# A nanobody interface on a bacterial RidA family protein

The starting design is a 115-residue nanobody (VHH) that lies across a helical face of its target, a bacterial RidA family protein, and reaches the target's C-terminal tail. All structures and effects described here come from computation, not from experiment.

Target sequence: MSLKAPLTHPRQHIFSGSSYEEQAGYARAVVVKDQIFVSGTVGIDFKTGKLPESAKEQAEVALNTIESALVKADSGLQDVVRVRVFIPDPEDVASVSSVLKARLGFTRPANTTVCTALAVSGCLVEIEAEALRGSGIPNP

Starting nanobody: QVQLVESGGGLVQAGGSLRLSCAASGFTVLTWSMYWYRQAPGKEREWVAAIIANSDTTEYADSVKGRFTISRDNAKNTVYLQMNSLKPEDTAVYYCYVLYGGYYWGQGTQVTVSA

In silico complex, binder last:
Amino acid sequence: MSLKAPLTHPRQHIFSGSSYEEQAGYARAVVVKDQIFVSGTVGIDFKTGKLPESAKEQAEVALNTIESALVKADSGLQDVVRVRVFIPDPEDVASVSSVLKARLGFTRPANTTVCTALAVSGCLVEIEAEALRGSGIPNP
Amino acid sequence: QVQLVESGGGLVQAGGSLRLSCAASGFTVLTWSMYWYRQAPGKEREWVAAIIANSDTTEYADSVKGRFTISRDNAKNTVYLQMNSLKPEDTAVYYCYVLYGGYYWGQGTQVTVSA
Repeated sequence: MSLKAPLTHPRQHIFSGSSYEEQAGYARAVVVKDQIFVSGTVGIDFKTGKLPESAKEQAEVALNTIESALVKADSGLQDVVRVRVFIPDPEDVASVSSVLKARLGFTRPANTTVCTALAVSGCLVEIEAEALRGSGIPNP
Repeated sequence: QVQLVESGGGLVQAGGSLRLSCAASGFTVLTWSMYWYRQAPGKEREWVAAIIANSDTTEYADSVKGRFTISRDNAKNTVYLQMNSLKPEDTAVYYCYVLYGGYYWGQGTQVTVSA
């Protein structure tokens, strides 16, 4: 068996329509082979600009944006293996955690949740995710 | 109990149209993301389209973008896949899918597109 030169592993970049992706030079998600790295995502609906008032609703919107990015990478929320959750107000942790349980709890991703200020005014939650394509769906 | 039942498949000439239906029970199609996948003979199952939870946001595989449309009818608890400008390459068994406390697939509906 001979060794071959390393194959290139081109990146796929996925964008969500946020203008900050262009301005700050980042993608919503970066895909390399079967790994998908989803940027920290706030609860703004980037198609409409709407930001819901509650942390619970913002978490739902953030997860929808994350899911849309994963789907474009031939993946889905079932493939998420790690989340990091950033919440300014400790009183919002329980409601945000209930959303994470409903949307991700079946697959039991690794989780870090911390309380901290966020960079975007009015945002009450930011969610970062990592996925491995195909790790969450058994073959039928 | 969660169930998904696909229908609307059949034989159609290239350039034709079909509408697939996925009737769901045991959960509400509005509140969960719903997906269409397909599997051609000898190939792996591949994603086709998605409609995202609590929204009108839809996503499509590049191979079907502009030709296929996913939608839902909340009153009938049903998701549709409108397939236009069909090609022989679209021949496959089409599956409806949801992640709702588990992995739930329908039994599939055959679509055959003749040249």

Numbering runs sequentially along each chain and follows no antibody scheme. On one target helix, Glu67 hydrogen-bonds to the nanobody's Ser33 and Tyr35 (CDR1), while Val71 sits against its Tyr35, Trp47, Ala50 and Glu59. From CDR2, Ile52 rests on this helix, the Ala53 backbone hydrogen-bonds to target Asn64, and Glu59 forms a salt bridge with target Lys72. From CDR3, Leu99 and Tyr103 cover target Gln78 and Phe106, with Tyr103 extending to the tail.

All substitutions are in the nanobody. Each candidate is built on and compared with the reference, the best design up to that point.

## The CDR2 strand and CDR3

For Thr57Ser + Leu99Ile + Gly101Leu, predicted binding suffers badly. In the reference, Thr57 leans on target Lys47, Leu99 covers Gln78 and Phe106, and Gly101 only grazes Phe106. The candidate has no reliable pose, so the loss cannot be traced to the trimmed methyl, the moved branch or the added bulk.

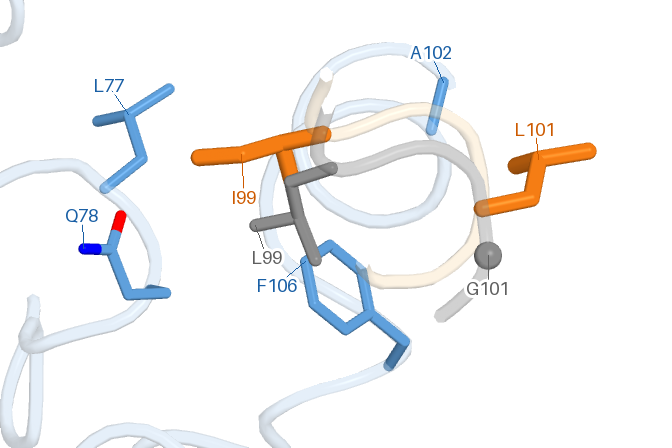
Leu99Ile and Gly101Leu near target Leu77, Gln78, Ala102 and Phe106, with old side chains gray, new ones orange and target residues blue. In every panel, a dashed line is a polar contact in that particular model; a bond that most other predictions lack is treated as absent in the text.

The Ile52Leu + Gly102Ala + Tyr103Phe candidate is expected to lose affinity. Leu52 keeps the contacts with target Asn64, Glu67 and Ser68, and position 102 still only brushes Phe106. Phe103 packs as tyrosine does but lacks the hydroxyl, and the hydrogen bond to the target's Gly136 backbone disappears. Packing of Ala50 on target Val71 and of Glu59 on Lys72 also goes, so the cost may be shared.

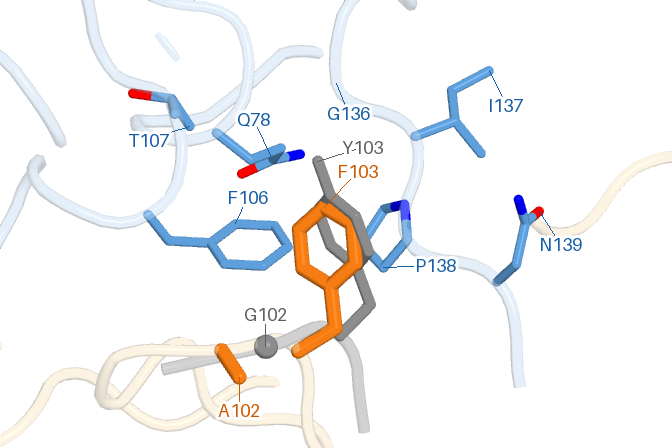
Tyr103Phe and Gly102Ala beside target Gln78, Phe106 and Gly136 to Asn139.

All told, Glu59His is predicted to bind more strongly, and it becomes the reference. Histidine gives up the salt bridge to target Lys72 but keeps the hydrogen bond to Ser68 and the packing on Ser68, Val71 and Lys72. Nearby, the nanobody's Thr57 gains a hydrogen bond to target Lys47. The salt bridge thus appears dispensable in this setting.

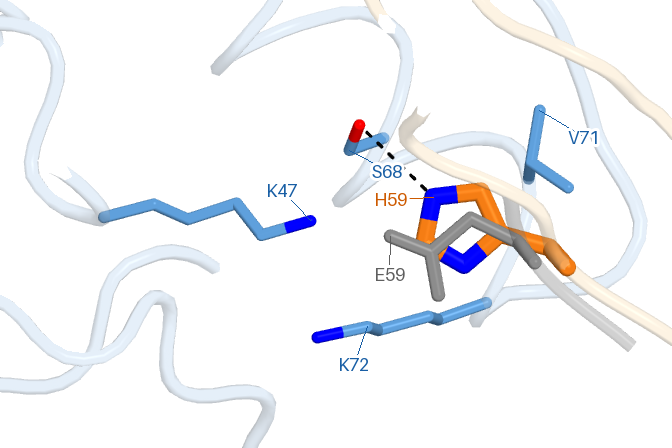
Glu59His with target Lys47, Ser68, Val71 and Lys72.

Under Tyr103Arg, the modelled interaction is strongly disfavoured. Arginine still hydrogen-bonds to the target's Gly136 backbone and touches Phe106 and Pro138, but no longer packs on Gly136 or Ile137. The hydrogen bond alone is apparently not enough, and a flexible charged chain probably covers this largely nonpolar patch less well than a ring.

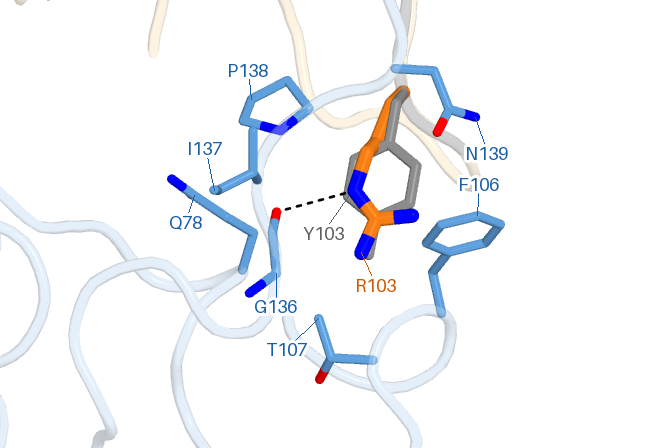
Tyr103Arg between target Phe106 and the Gly136 to Asn139 segment.

## The CDR2 tip and the CDR3 flank

With Ile52Tyr, the predicted call is much reduced binding. The reference's Ile52 fits against target Asn64 and Glu67, whereas the tyrosine candidate settles into no dependable pose. The larger ring may be hard to accommodate among its present neighbours.

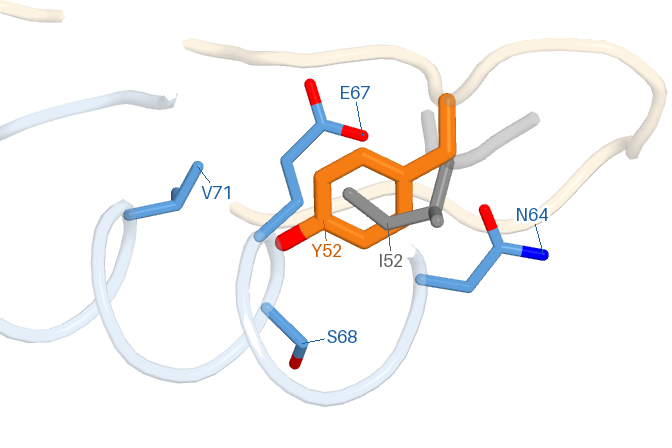
Ile52Tyr beside target Asn64, Glu67, Ser68 and Val71.

As for Ile52Leu on its own, computed binding falls sharply. Leucine keeps target Glu67 but trades Asn64 for Ser68. Since size and hydrophobicity are unchanged, the position seems sensitive to shape, although this small shift in contacts hardly explains so large a loss.

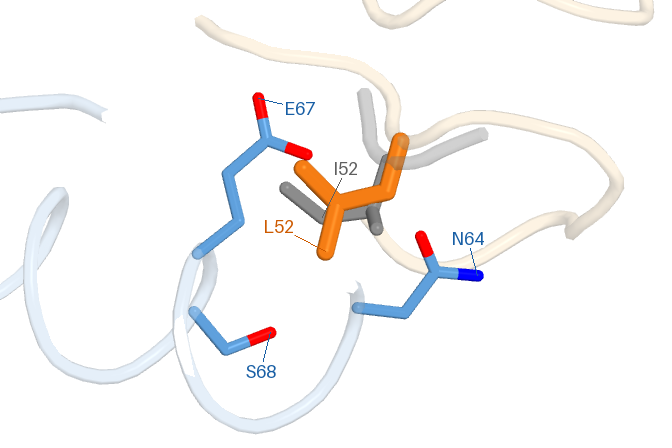
Ile52Leu against target Asn64, Glu67 and Ser68.

The Asn54Pro candidate is expected to lose much of its affinity. Asn54 has no steady contact with the target, yet with proline the complex cannot be placed with confidence. Proline restricts the backbone and removes an amide hydrogen, which could distort the turn next to Ala53 and its bond to target Asn64.

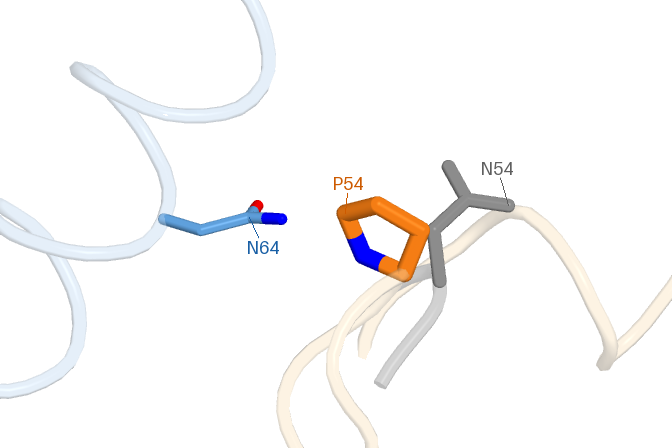
Asn54Pro near target Asn64, with the candidate superposed on the reference pose.

Taken together, Tyr97Phe + Gly101Ala + Tyr103Asn is predicted to bind more weakly. Positions 97 and 101 remain at the margin of the interface. Asn103 keeps target Phe106 and hydrogen-bonds to the Ile137 backbone instead of Gly136, but gives up tyrosine's packing along the tail. The nanobody's Trp105 picks up target Pro138 and Asn139, which may partly compensate.

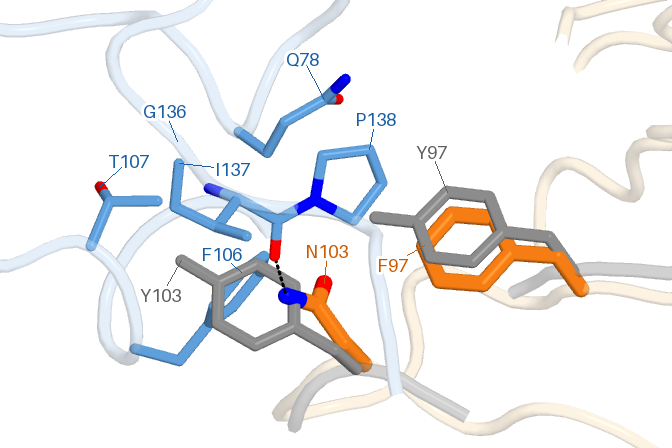
Tyr103Asn and Tyr97Phe near target Gln78, Phe106 and Gly136 to Pro138.

With Ile52Ser, the modelled interaction is heavily disfavoured, and no trustworthy pose emerges. A small polar side chain presumably cannot supply the surface that isoleucine lays against target Asn64 and Glu67.

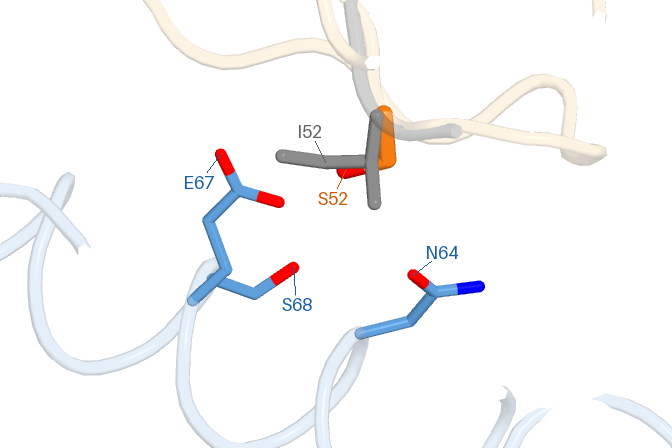
Ile52Ser by target Asn64, Glu67 and Ser68, with the candidate superposed on the reference pose.

For Ile52Leu + Gly101Phe + Tyr103Phe, the prediction is far weaker binding. Phe101 adds packing and a backbone-to-backbone hydrogen bond with target Ala102. However, Leu52 again trades Asn64 for Ser68, and Phe103 loses both the Gly136 hydrogen bond and the packing on Gly136 and Ile137. Ile52Leu is already costly alone, so this says little about the worth of Phe101.

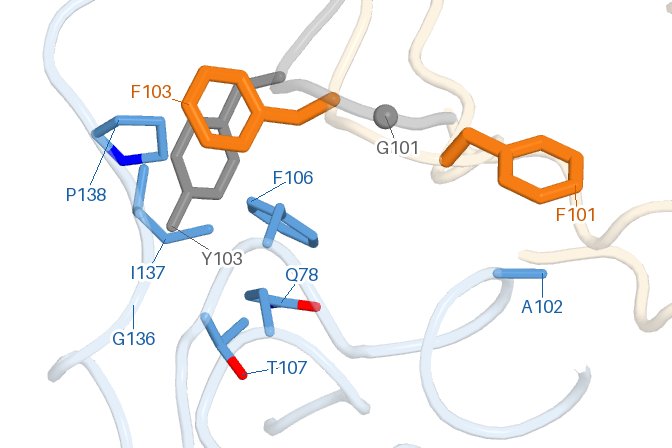
Tyr103Phe and Gly101Phe with target Ala102, Phe106 and Gly136 to Pro138.

## Small residues across the three loops

In the case of Ala53Thr, predicted binding suffers greatly. The backbone hydrogen bond to target Asn64 is lost, and threonine only skims the target's Asn64 and Arg103. A branched side chain probably keeps the backbone from approaching closely enough.

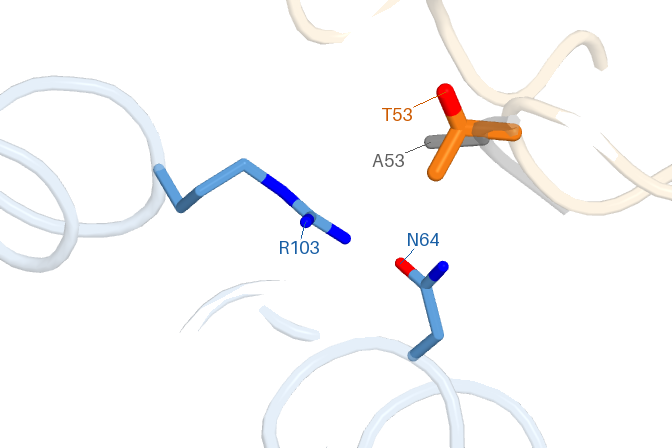
Ala53Thr near target Asn64 and Arg103.

The Ser33Gly candidate is expected to lose affinity by a wide margin. Without the serine hydroxyl, the hydrogen bond to target Glu67 is gone. New packing elsewhere, of Ile52 on target Ser68 and of Tyr97 and Trp105 on target Pro138, does not make up for it. This suggests that the Glu67 carboxylate needs its partner at position 33.

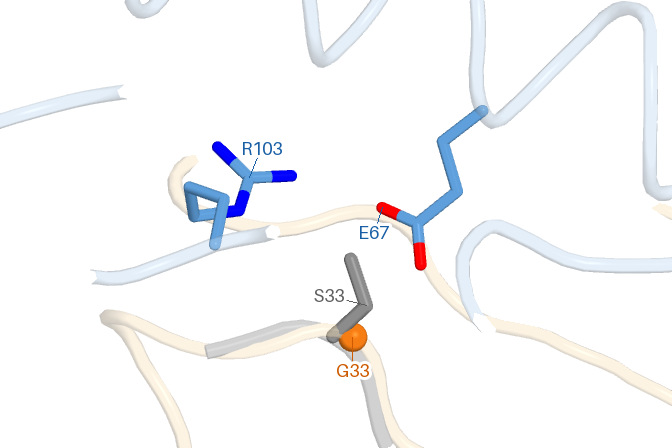
Ser33Gly beside target Glu67 and Arg103.

Overall, Gly102Pro is predicted to bind more strongly, and it joins His59 in the reference. Glycine scarcely reaches target Phe106, while the proline ring packs against it. Proline pairs well with aromatic rings and may also steady CDR3 in its bound shape.

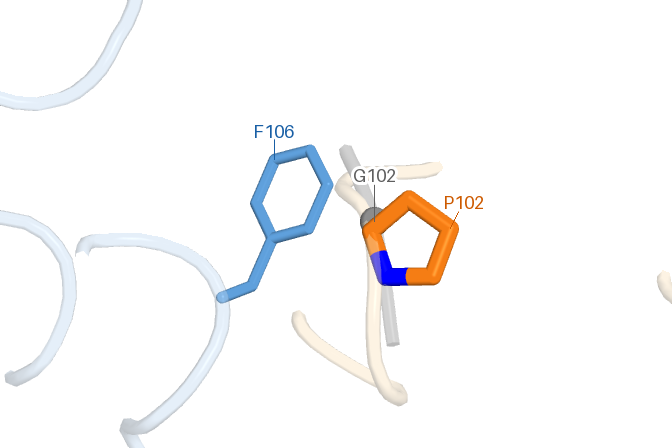
Gly102Pro next to target Phe106.

## The face on the Asn64 to Lys72 helix

Under His59Arg, the computed interaction is strongly disfavoured. Histidine hydrogen-bonds to target Ser68 and packs on Val71 and Lys72, but arginine yields no credible pose. Repulsion is a plausible cause, since the substitution puts a positive charge near the target's Lys72 and Lys47.

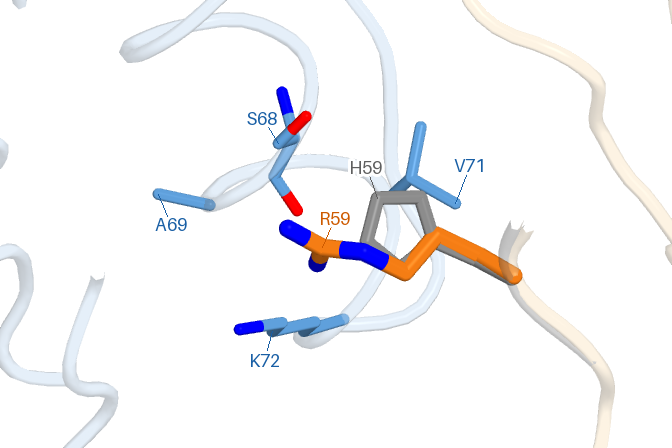
His59Arg by target Ser68, Val71 and Lys72, with the candidate superposed on the reference pose.

For Ile52Tyr, now alongside Pro102, the predicted call is much reduced binding. The nanobody adopts a different pose, in which Tyr52 lies on target Gly17, Phe46 and Lys47, away from isoleucine's partners Asn64 and Glu67. The CDR3 proline is evidently not enough to hold the ring at the original site.

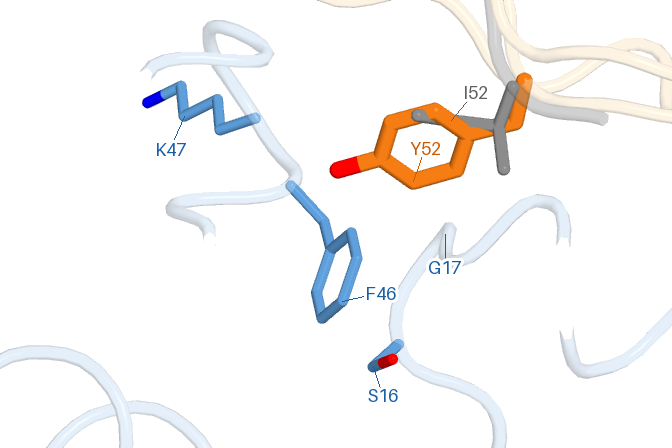
Ile52Tyr with target Ser16, Gly17, Phe46 and Lys47, the previous binder superposed on the candidate's pose.

With Tyr35Leu + Ile52Tyr + His59Glu, predicted binding improves, and this candidate becomes the reference. The pose shifts, and Tyr52 now packs on target Asn64, Glu67 and Ser68. Leu35 keeps Val71 but gives up the hydrogen bond to Glu67. Glu59 retains the bond to Ser68, restores the Lys72 salt bridge and packs on Lys47.

Elsewhere, Thr57 switches its hydrogen bond from target Lys47 to Asp45, Tyr97 gains one to Gln78, and Tyr103 leaves Phe106 and picks up packing on Ile137. The smaller residue at 35 may let the nanobody settle so that Tyr52 fits, but no candidate isolates this, and the gain belongs to the set.

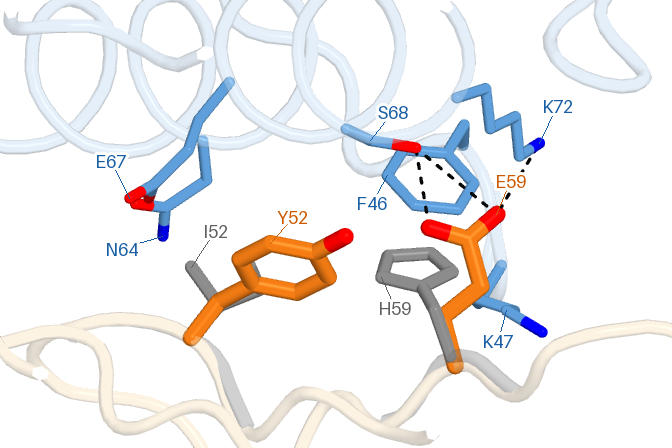
His59Glu and Ile52Tyr with target Lys47, Asn64, Glu67, Ser68 and Lys72, the previous binder superposed on the candidate's pose.

## The CDR2 edge and the target's tail

The Asn54Tyr + Glu59Val + Tyr103Met candidate is expected to lose a great deal of affinity. Asn54 only brushes target Glu60, but valine cannot reproduce Glu59's polar bonds to Ser68 and Lys72. Methionine also lacks the ring that Tyr103 lays on target Gln78 and Gly136 to Pro138. Without a reliable pose, these possible causes cannot be separated.

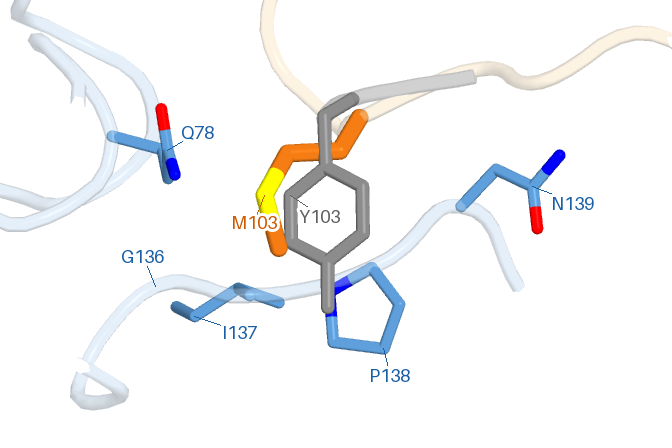
Tyr103Met by target Gln78 and Gly136 to Asn139, with the candidate superposed on the reference pose.

All told, Asn54Ser + Gly101Leu + Tyr103Arg is predicted to bind far more weakly, and its placement is uncertain. Asn54 and Gly101 make only glancing contact in the reference, with target Glu60 and Phe106 respectively. Losing tyrosine's packing on the tail is a likely contributor, given the earlier result for Tyr103Arg alone, though the other substitutions may add to it.

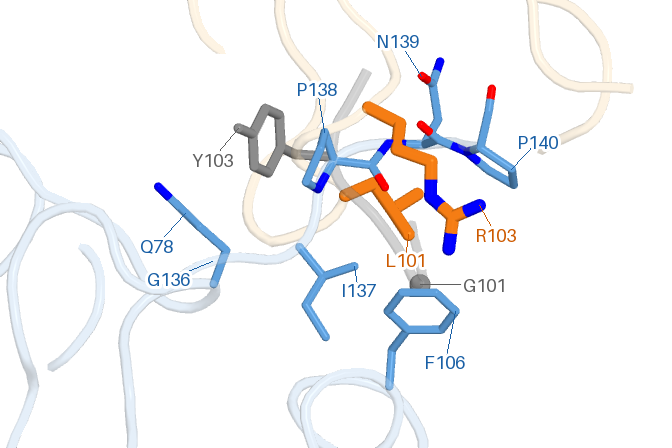
Tyr103Arg and Gly101Leu near target Gln78, Phe106 and Gly136 to Pro140, with the candidate superposed on the reference pose.

## The resulting design

The best design carries Tyr35Leu + Ile52Tyr + Gly102Pro, with position 59 back at its original glutamate. Its interface is modelled with confidence, and it is predicted to bind far better than the starting design.

Final nanobody: QVQLVESGGGLVQAGGSLRLSCAASGFTVLTWSMLWYRQAPGKEREWVAAIYANSDTTEYADSVKGRFTISRDNAKNTVYLQMNSLKPEDTAVYYCYVLYGPYYWGQGTQVTVSA

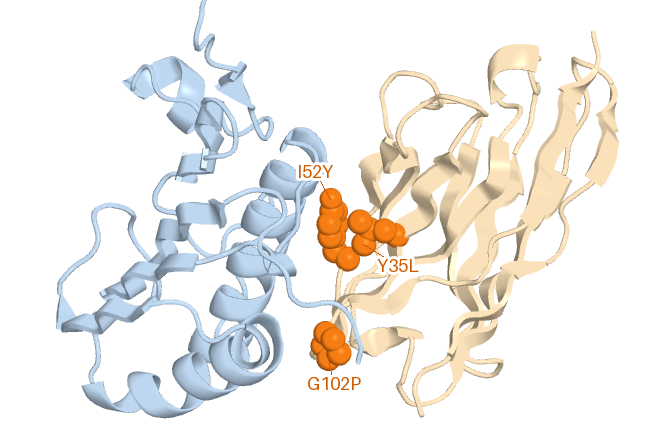
The whole final complex, with the target pale blue, the nanobody pale orange and side chains that differ from the start as orange spheres.

## What the target wants from a binder

On the target's Asn64 to Lys72 helix, the predictions favour a hydrogen-bond donor for Glu67, here Ser33, and a small residue at 53 that lets the backbone reach Asn64. Target Val71 takes nonpolar cover from Leu35 and Trp47. Position 59 suits a partner for target Ser68 without a fixed positive charge, with glutamate or histidine preferred according to the surroundings. Position 52 needs a well-fitted, largely nonpolar side chain: isoleucine in the original setting, or tyrosine when accompanied by Leu35 and Glu59.

In CDR3, the predictions favour Pro102 against target Phe106 and Tyr103 along the tail, where it also forms a backbone hydrogen bond with Asn139 in the final design. Leu99 and Tyr97 meet target Gln78. Every candidate that replaces Tyr103 or Gly101 fares worse, although Gly101 is never changed alone.

The substitutions that the predictions advise against are glycine at 33, threonine at 53, proline at 54, arginine at 59 or 103, and serine, leucine or an unaccompanied tyrosine at 52.